Designing a minibinder against a Dactylosporangium cupin domain

The target is a cupin type-2 domain-containing protein from Dactylosporangium, or possibly one domain of it.

Target sequence: MGRGPNRPVGDVDVFRWDDYEGVTALPFRAMWYQVPAGGQSPEDEHPELELSIVVQGDAAVSIDGREPVDVRTGDAFLLESGERHVVHNRRPDEPLVVFSAYWHDPSEVQHG

The site is a set of largely hydrophobic beta strands with neighbouring loops. The binder is an 87-residue, mostly helical minibinder that begins with no reliable pose on the target.

Starting binder: RRLRVIRPNRKAVKFARKFRERIENEDDSPEALEALEVVVNYIIYEALKENFEEDDESFRALIESLEQFDSDLKRKYPELYAELESQ

Predicted complex (target, then binder):
């Protein structure tokens, strides 16, 4: 299978598009990741905003320890800067596949 | 603050899955990956466009970046982008 480098995080397979030759001119960073059947991602947080699209499977996403919110194939979810998140794979029998775009917002100042 | 769940264009999501399957089966060349990026950019832009009216400054930077990225891809791969737009 002709994929770029897998850089796993815990049990999650992660394929970062910045690692592929020829795709370094993106205005944002992107990755595919796969959460194993019945598994979950490690808890993560980062300053980048992230828009994630569920390509296959059934996810539930919790932020800041709150109730998970169901996110199904075809849905997307947005993670704002610094939100602690865990992505759960609700399917016991297939991997959850997610495509994420994430970008750093250093030039933006939210008006309070 | 709560998780924003966005329902993007389902045709574009199905198209993105098809391209991902091709990459996994035989071709992860830069051209194939950029084709997938065009489709993903389209999906992300459509999803955010429906939600951007909330006047959120965090999304403004993303929208501008997606529009620039979309413009760059159209310039670099015009025939591929035209094919994706015809879905």
């Amino acid at each position: 299978m002709g994929r770029g480098p897998n850089r796993p995080v815990g049990d999650v397979d992660v394929f970062r598009w910045d690692d592929y030759e020829g795709v370094t001119a993106l205005p944002f960073r992107a990755m595919w990741y796969q959460v194993p059947a019945g598994g979950q991602s490690p808890e993560d947080e980062h300053p980048e905003l992230e828009l994630s699209i569920v390509v296959q499977g059934d996810a539930a996403v919790s932020i800041d320890g709150r109730e998970p919110v169901d996110v199904r194939t075809g849905d997307a979810f947005l993670l704002e800067s610094g939100e602690r998140h865990v992505v759960h794979n609700r399917r016991p029998d297939e991997p959850l596949v997610v495509f994420s775009a994430y970008w750093h917002d250093p030039s933006e100042v939210q008006h309070g | 603050r709560r998780l924003r769940v966005i329902r993007p264009n389902r045709k574009a999501v199905k198209f993105a899955r098809k391209f991902r399957e091709r990459i996994e089966n035989e071709d992860d060349s830069p051209e194939a990956l950029e084709a997938l990026e065009v489709v993903v950019n389209y999906i992300i832009y459509e999803a955010l466009k429906e939600n951007f009216e909330e006047d959120d400054e965090s999304f403004r930077a993303l929208i501008e970046s997606l529009e620039q990225f979309d413009s760059d891809l159209k310039r670099k791969y015009p025939e591929l982008y035209a094919e994706l737009e015809s879905q």

All structures and binding effects here are predictions from modelled interfaces, not measurements. Each mutant is made from, and compared with, the best design so far, called the incumbent.

Mutant 1. The combination L3W, E24M, L62W and L66I is expected to weaken binding. Neither this mutant nor the start docks convincingly, so contacts cannot explain the drop. The start remains the incumbent.

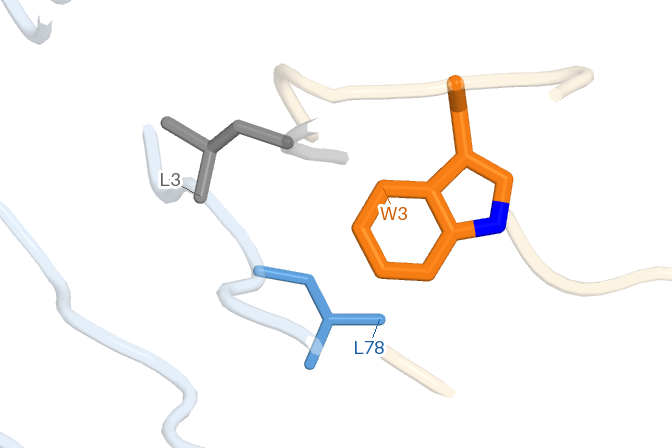
L3W near target Leu78, with the old binder laid onto the new pose, the old side chain gray, the new one orange and target residues blue. Each close-up shows one of several predicted models, with close polar atoms joined by dashes; the text counts only contacts that most of the models share.

Mutant 2. Next come R10G and P30M, with a predicted call of little change in binding. The pose is still unresolved, and neither substitution is kept.

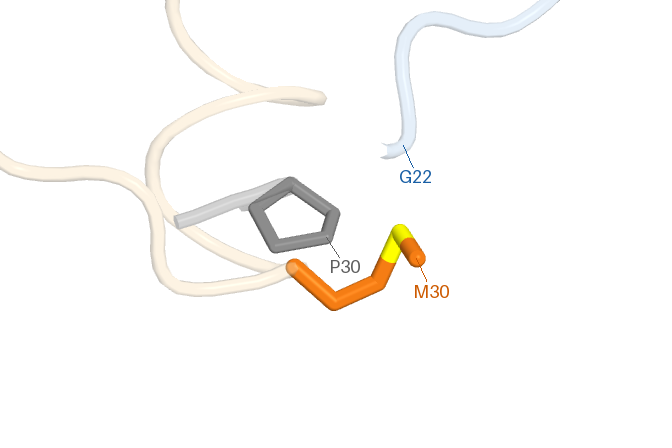
P30M near target Gly22, with the old binder laid onto the new pose.

Mutant 3. In the model, V5F, I6L and E24R make the binder less sticky toward the target. There is again no trustworthy interface to interpret, and the start stays.

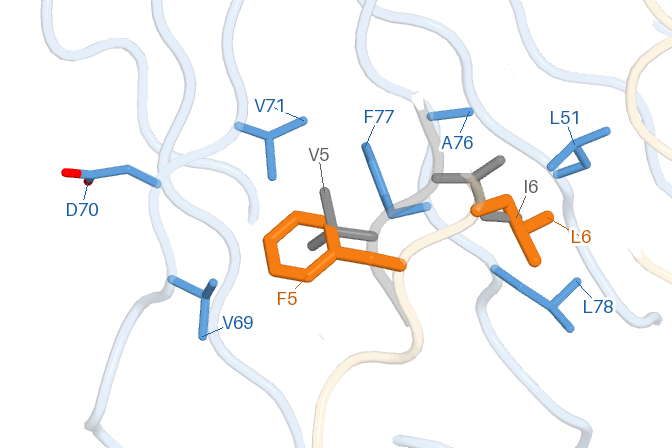
V5F and I6L near target Leu51, Val71, Ala76 and Phe77.

Mutant 4. After V5Y, D28K, E37Y and L66V, predicted affinity is reduced. The pose remains uncertain, leaving the cause unknown, and the set is dropped.

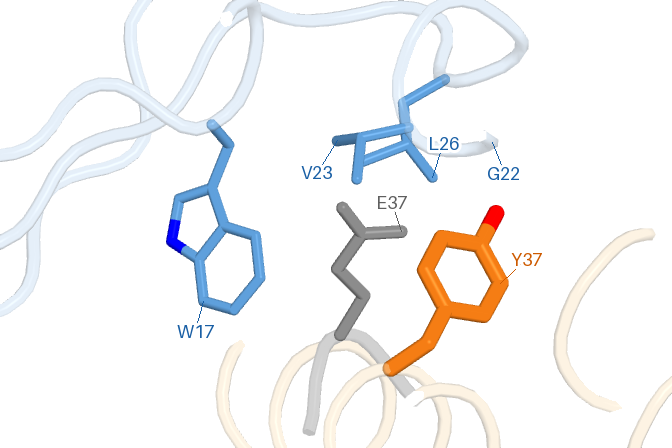
E37Y near target Trp17, Gly22, Val23 and Leu26.

Mutant 5. Together, P8A, N41D, F59H and A61D are expected to leave binding about as it is. No dependable pose emerges, so the start is still the incumbent.

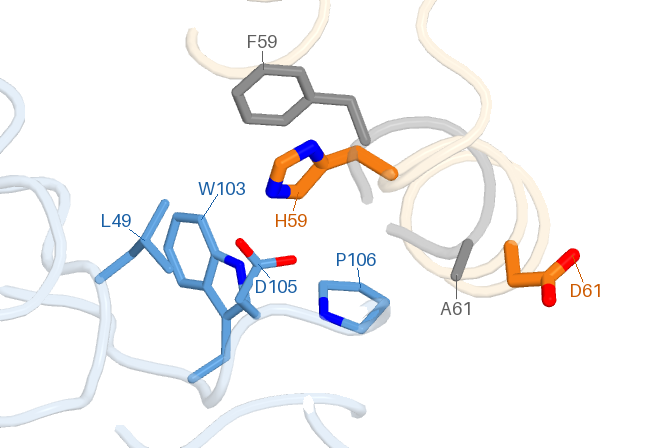
F59H and A61D near target Leu49, Trp103, Asp105 and Pro106, with the old binder laid onto the new pose.

Mutant 6. For I6F, P8V, I23F and S58R, the prediction is greatly enhanced binding, and a credible pose appears. Binder Phe6 packs against target Leu51 and Ala76, and binder Val8 against Ile53 and Ala76. Their backbones hydrogen bond to target Ala76 and Gly74, respectively. Proline lacks an amide hydrogen, so replacing it may help this strand pair with the target. Binder Phe23 meets target Trp17, Tyr20 and Trp32, while binder Arg58 forms a salt bridge with Glu80. The credit cannot be divided, and all four enter the new incumbent.

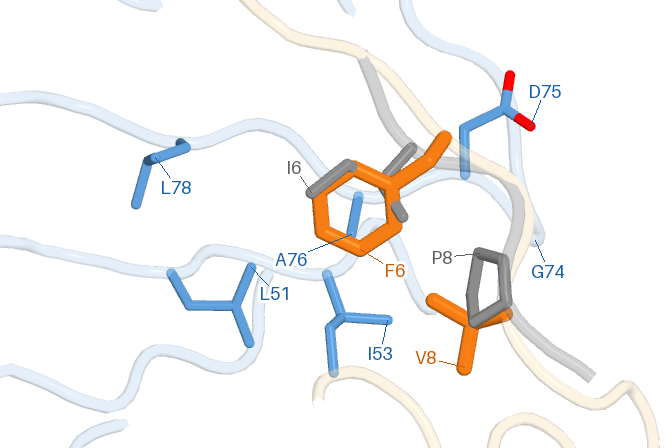
I6F and P8V near target Leu51, Ile53, Gly74 and Ala76.

Mutant 7. With R20A, F23Y, F52Y and F59V, the modelled binder is less sticky. Binder Ala20 still touches target Trp32 but loses arginine's contact with Val97 and hydrogen bond to Gln34. Binder Tyr23 leaves both target tryptophans, and binder Val59 gives up Leu78 and only grazes Trp103. Position 52 keeps its contact with target Leu78. Shortening two side chains plausibly leaves gaps, and the incumbent stands.

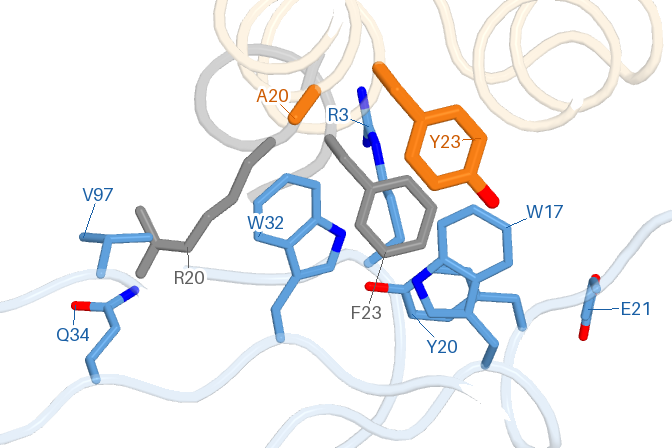
F23Y and R20A near target Trp17, Tyr20, Trp32, Gln34 and Val97.

Mutant 8. Predicted affinity after R4F, N25Q and I43E is lower. Binder Phe4 preserves the packing and backbone hydrogen bond with target Leu78, and position 25 makes no lasting contact either way. Binder Glu43 loses isoleucine's light touch on target Ile53 and Phe99. A charge beside that hydrophobic patch may be the cost, and none of the three is kept.

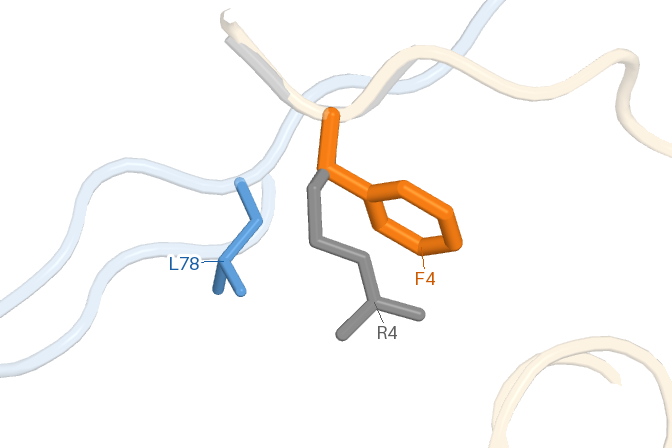
R4F beside target Leu78.

Mutant 9. The pair R20Y and F69L is expected to improve binding. Binder Tyr20 retains arginine's contacts with target Trp32 and Val97, still hydrogen bonds to Gln34, and adds packing against Arg3. A ring with a polar tip seems well suited to this mixed surface. Binder Leu69 brushes target Leu26 and Pro27, where phenylalanine had no stable contact. Either may contribute, and both join the incumbent.

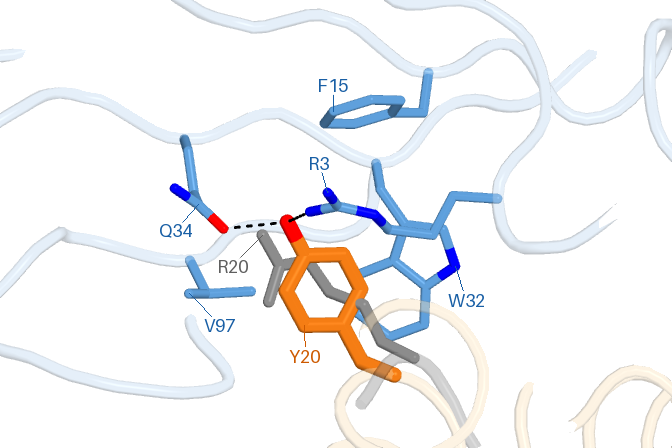
R20Y near target Arg3, Trp32, Gln34 and Val97.

Mutant 10. For R17E and L36K, the predicted call is reduced binding. Binder Glu17 stays against target Val55 but loses the packing and hydrogen bond with Gln56. Binder Lys36 keeps target Trp17 but loses Trp32, probably fitting these rings less well than leucine. The incumbent is unchanged.

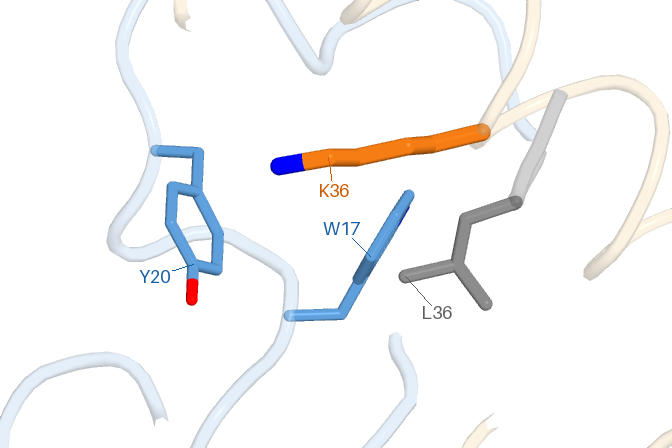
L36K near target Trp17 and Tyr20, with the old binder laid onto the new pose.

Mutant 11. In the model, Y20W, I44T and L66R make the binder less sticky. Binder Trp20 reaches target Phe15 but forfeits the hydrogen bond to Gln34. Binder Thr44 gives up packing on target Phe28, Ile53 and Ala101, and binder Arg66 leaves Pro27 and Phe28. Both place polar groups where hydrophobic ones fitted, a likely penalty. The set is discarded.

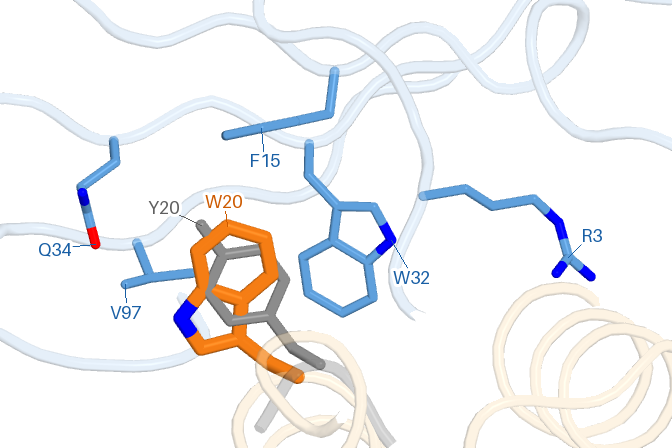
Y20W near target Phe15, Trp32, Gln34 and Val97.

Mutant 12. After V40A alone, predicted affinity is greatly improved. Binder Val40 packed only against target Phe99, whereas the smaller alanine also reaches Trp17 and Leu26. Elsewhere, binder Ala16 and Phe19 gain target Trp32, and binder Leu33 gains Gly22. Removing bulk apparently lets the helices settle closer to the target. This becomes the incumbent.

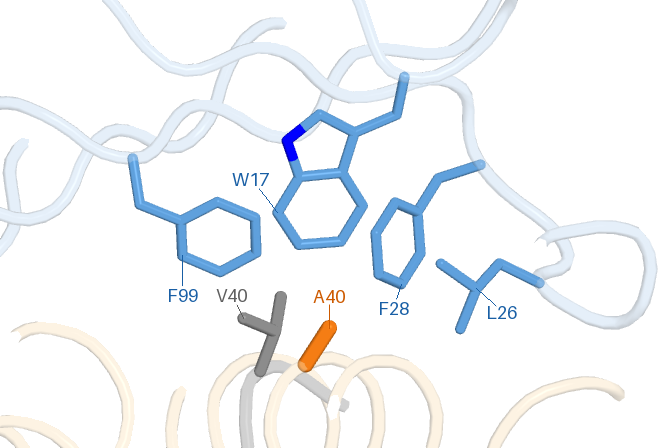
V40A near target Trp17, Leu26, Phe28 and Phe99.

Mutant 13. Together, R1S, D28L and L62I are expected to improve binding. Binder Ser1 loses a backbone hydrogen bond to target Arg66, binder Leu28 makes no lasting contact, and binder Ile62 keeps Pro27 and Trp103. Those changes hardly explain the gain, although binder Asp27 now packs on target Met1 and hydrogen bonds to the Gly2 backbone. All three are carried forward.

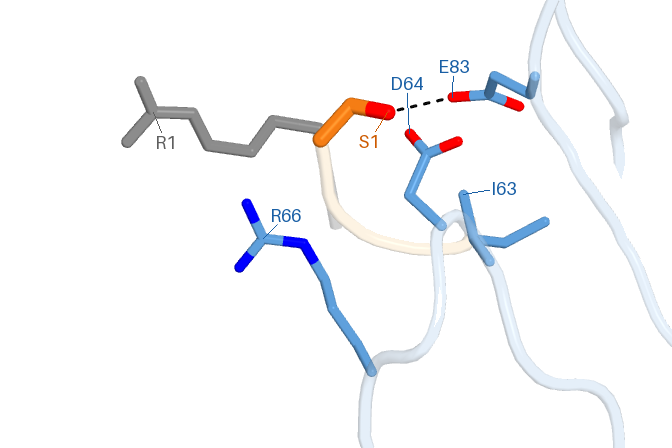
R1S near target Ile63, Arg66 and Glu83.

Mutant 14. For R7Y and I44Y, the prediction is sharply reduced binding. Position 7 only skims target Gly74 and Asp75 in both designs. Binder Tyr44 keeps target Phe28 and reaches Trp103, but abandons Leu51, Phe99 and Ala101. Its ring is probably too large for the space isoleucine fills. The incumbent holds.

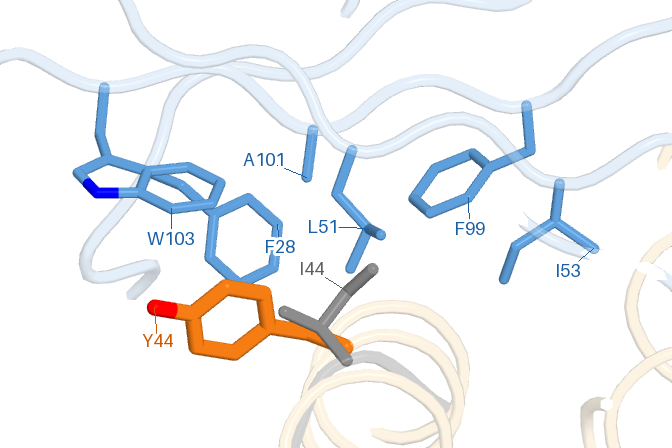
I44Y near target Phe28, Leu51, Phe99, Ala101 and Trp103.

Mutant 15. With F19Y, D27E, E37K and I44V, the modelled binder is about as sticky as before. Binder Val44 keeps most of isoleucine's contacts. Binder Tyr19 loses target Trp32, and binder Glu27 loses the hydrogen bond to Gly2. Binder Lys37 still packs on target Val23 and Leu26, but without glutamate's hydrogen bonds to the Thr24 and Ala25 backbone. These losses appear tolerable in this combination, but nothing is adopted.

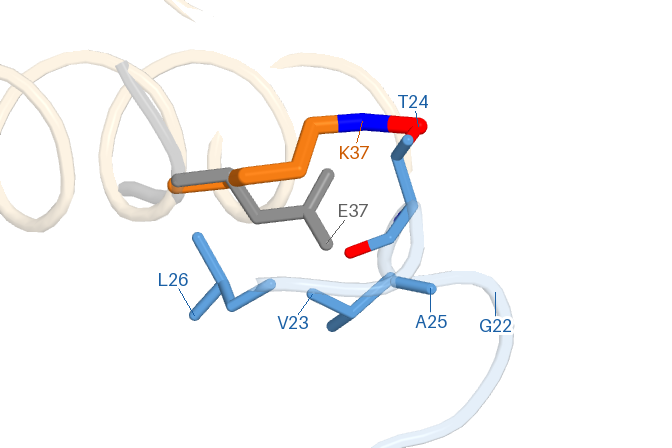
E37K near target Val23, Thr24, Ala25 and Leu26.

Mutant 16. Predicted affinity after E37V, N41M, R58Y and I62Y is much lower. Binder Val37 loses target Val23 and the loop hydrogen bonds, binder Tyr58 cannot form the salt bridge with Glu80, and binder Tyr62 trades Pro27 for Pro106. New packing of binder Met41 on target Phe28 apparently cannot compensate. The set is dropped.

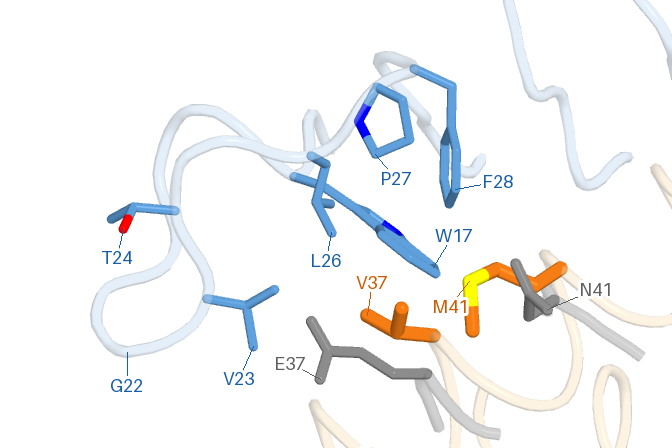
E37V and N41M near target Trp17, Val23, Leu26 and Phe28.

Mutant 17. The set V13N, L33V, E37Q and R58H is expected to weaken binding greatly. Binder Asn13 loosens its contact with target Gly74, and binder Val33 exchanges Gly22 for target Tyr20. Binder Gln37 hydrogen bonds to the target backbone at Gly22 instead of Thr24 and Ala25. Binder His58 hydrogen bonds to target Asp105 but loses the Glu80 salt bridge, a possible cause shared with mutant 16. The incumbent stays.

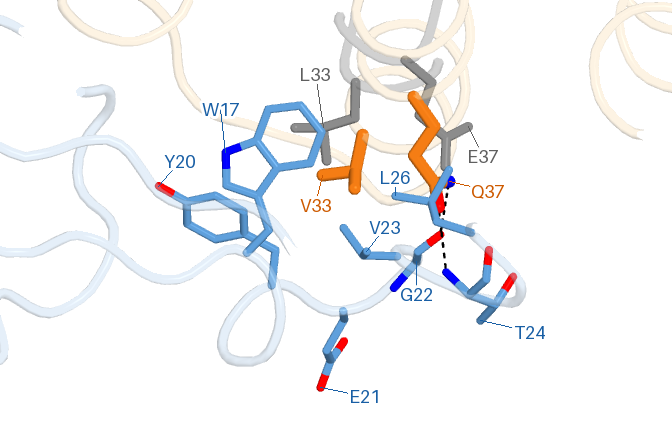
E37Q and L33V near target Tyr20, Gly22, Val23 and Leu26.

Mutant 18. For Y20I, E37N and S65R, the predicted call is much weaker binding. Binder Ile20 retains only target Trp32, losing Arg3, Gln34 and Val97. Binder Asn37 hydrogen bonds to target Trp17 and Thr24 but loses Val23 and Ala25, while position 65 stays on Pro27. Since mutant 15 tolerates a change at 37, losing tyrosine is a reasonable suspect, though unproven. None is kept.

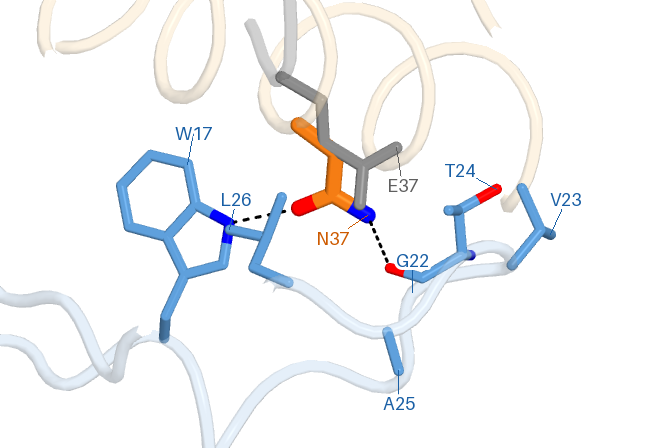
E37N near target Trp17, Val23, Thr24, Ala25 and Leu26.

The best design overall is mutant 13, which has a confidently modelled interface and is predicted to bind far better than the start. It carries R1S, I6F, P8V, R20Y, I23F, D28L, V40A, S58R, L62I and F69L.

Final binder: SRLRVFRVNRKAVKFARKFYERFENEDLSPEALEALEVVANYIIYEALKENFEEDDERFRAIIESLEQLDSDLKRKYPELYAELESQ

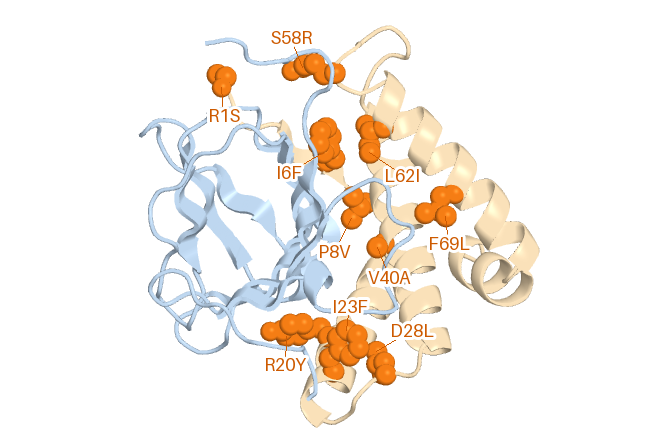
The final complex, with the target pale blue, the binder pale orange and side chains that differ from the start shown as orange spheres.

The predictions favor a binder that pairs a short strand with the target's backbone at Gly74, Ala76 and Leu78, with hydrophobic Phe6 and Val8 covering target Leu51 and Ile53. On the binder's first helix, they favor Tyr20, which combines packing on target Trp32 with a hydrogen bond to Gln34, supported by Arg17 at target Gln56 and Phe23 near the target's N terminus.

On the second helix, size matters: alanine at binder position 40, the only substitution tested alone, and a medium aliphatic residue at 44. Binder Leu36, Ile43, Phe59, Ile62 and Leu66 extend the hydrophobic cover. At the edges, the predictions favor binder Arg58 opposite target Glu80, and a long side chain at 37, where glutamate is retained and lysine appears tolerated.

They argue against extra bulk at binder positions 40 and 44, charges at 36, 43 and 66, and losing the polar partners of target Gln34 and Glu80. Except at position 40, these preferences are inferred from substitutions made in groups.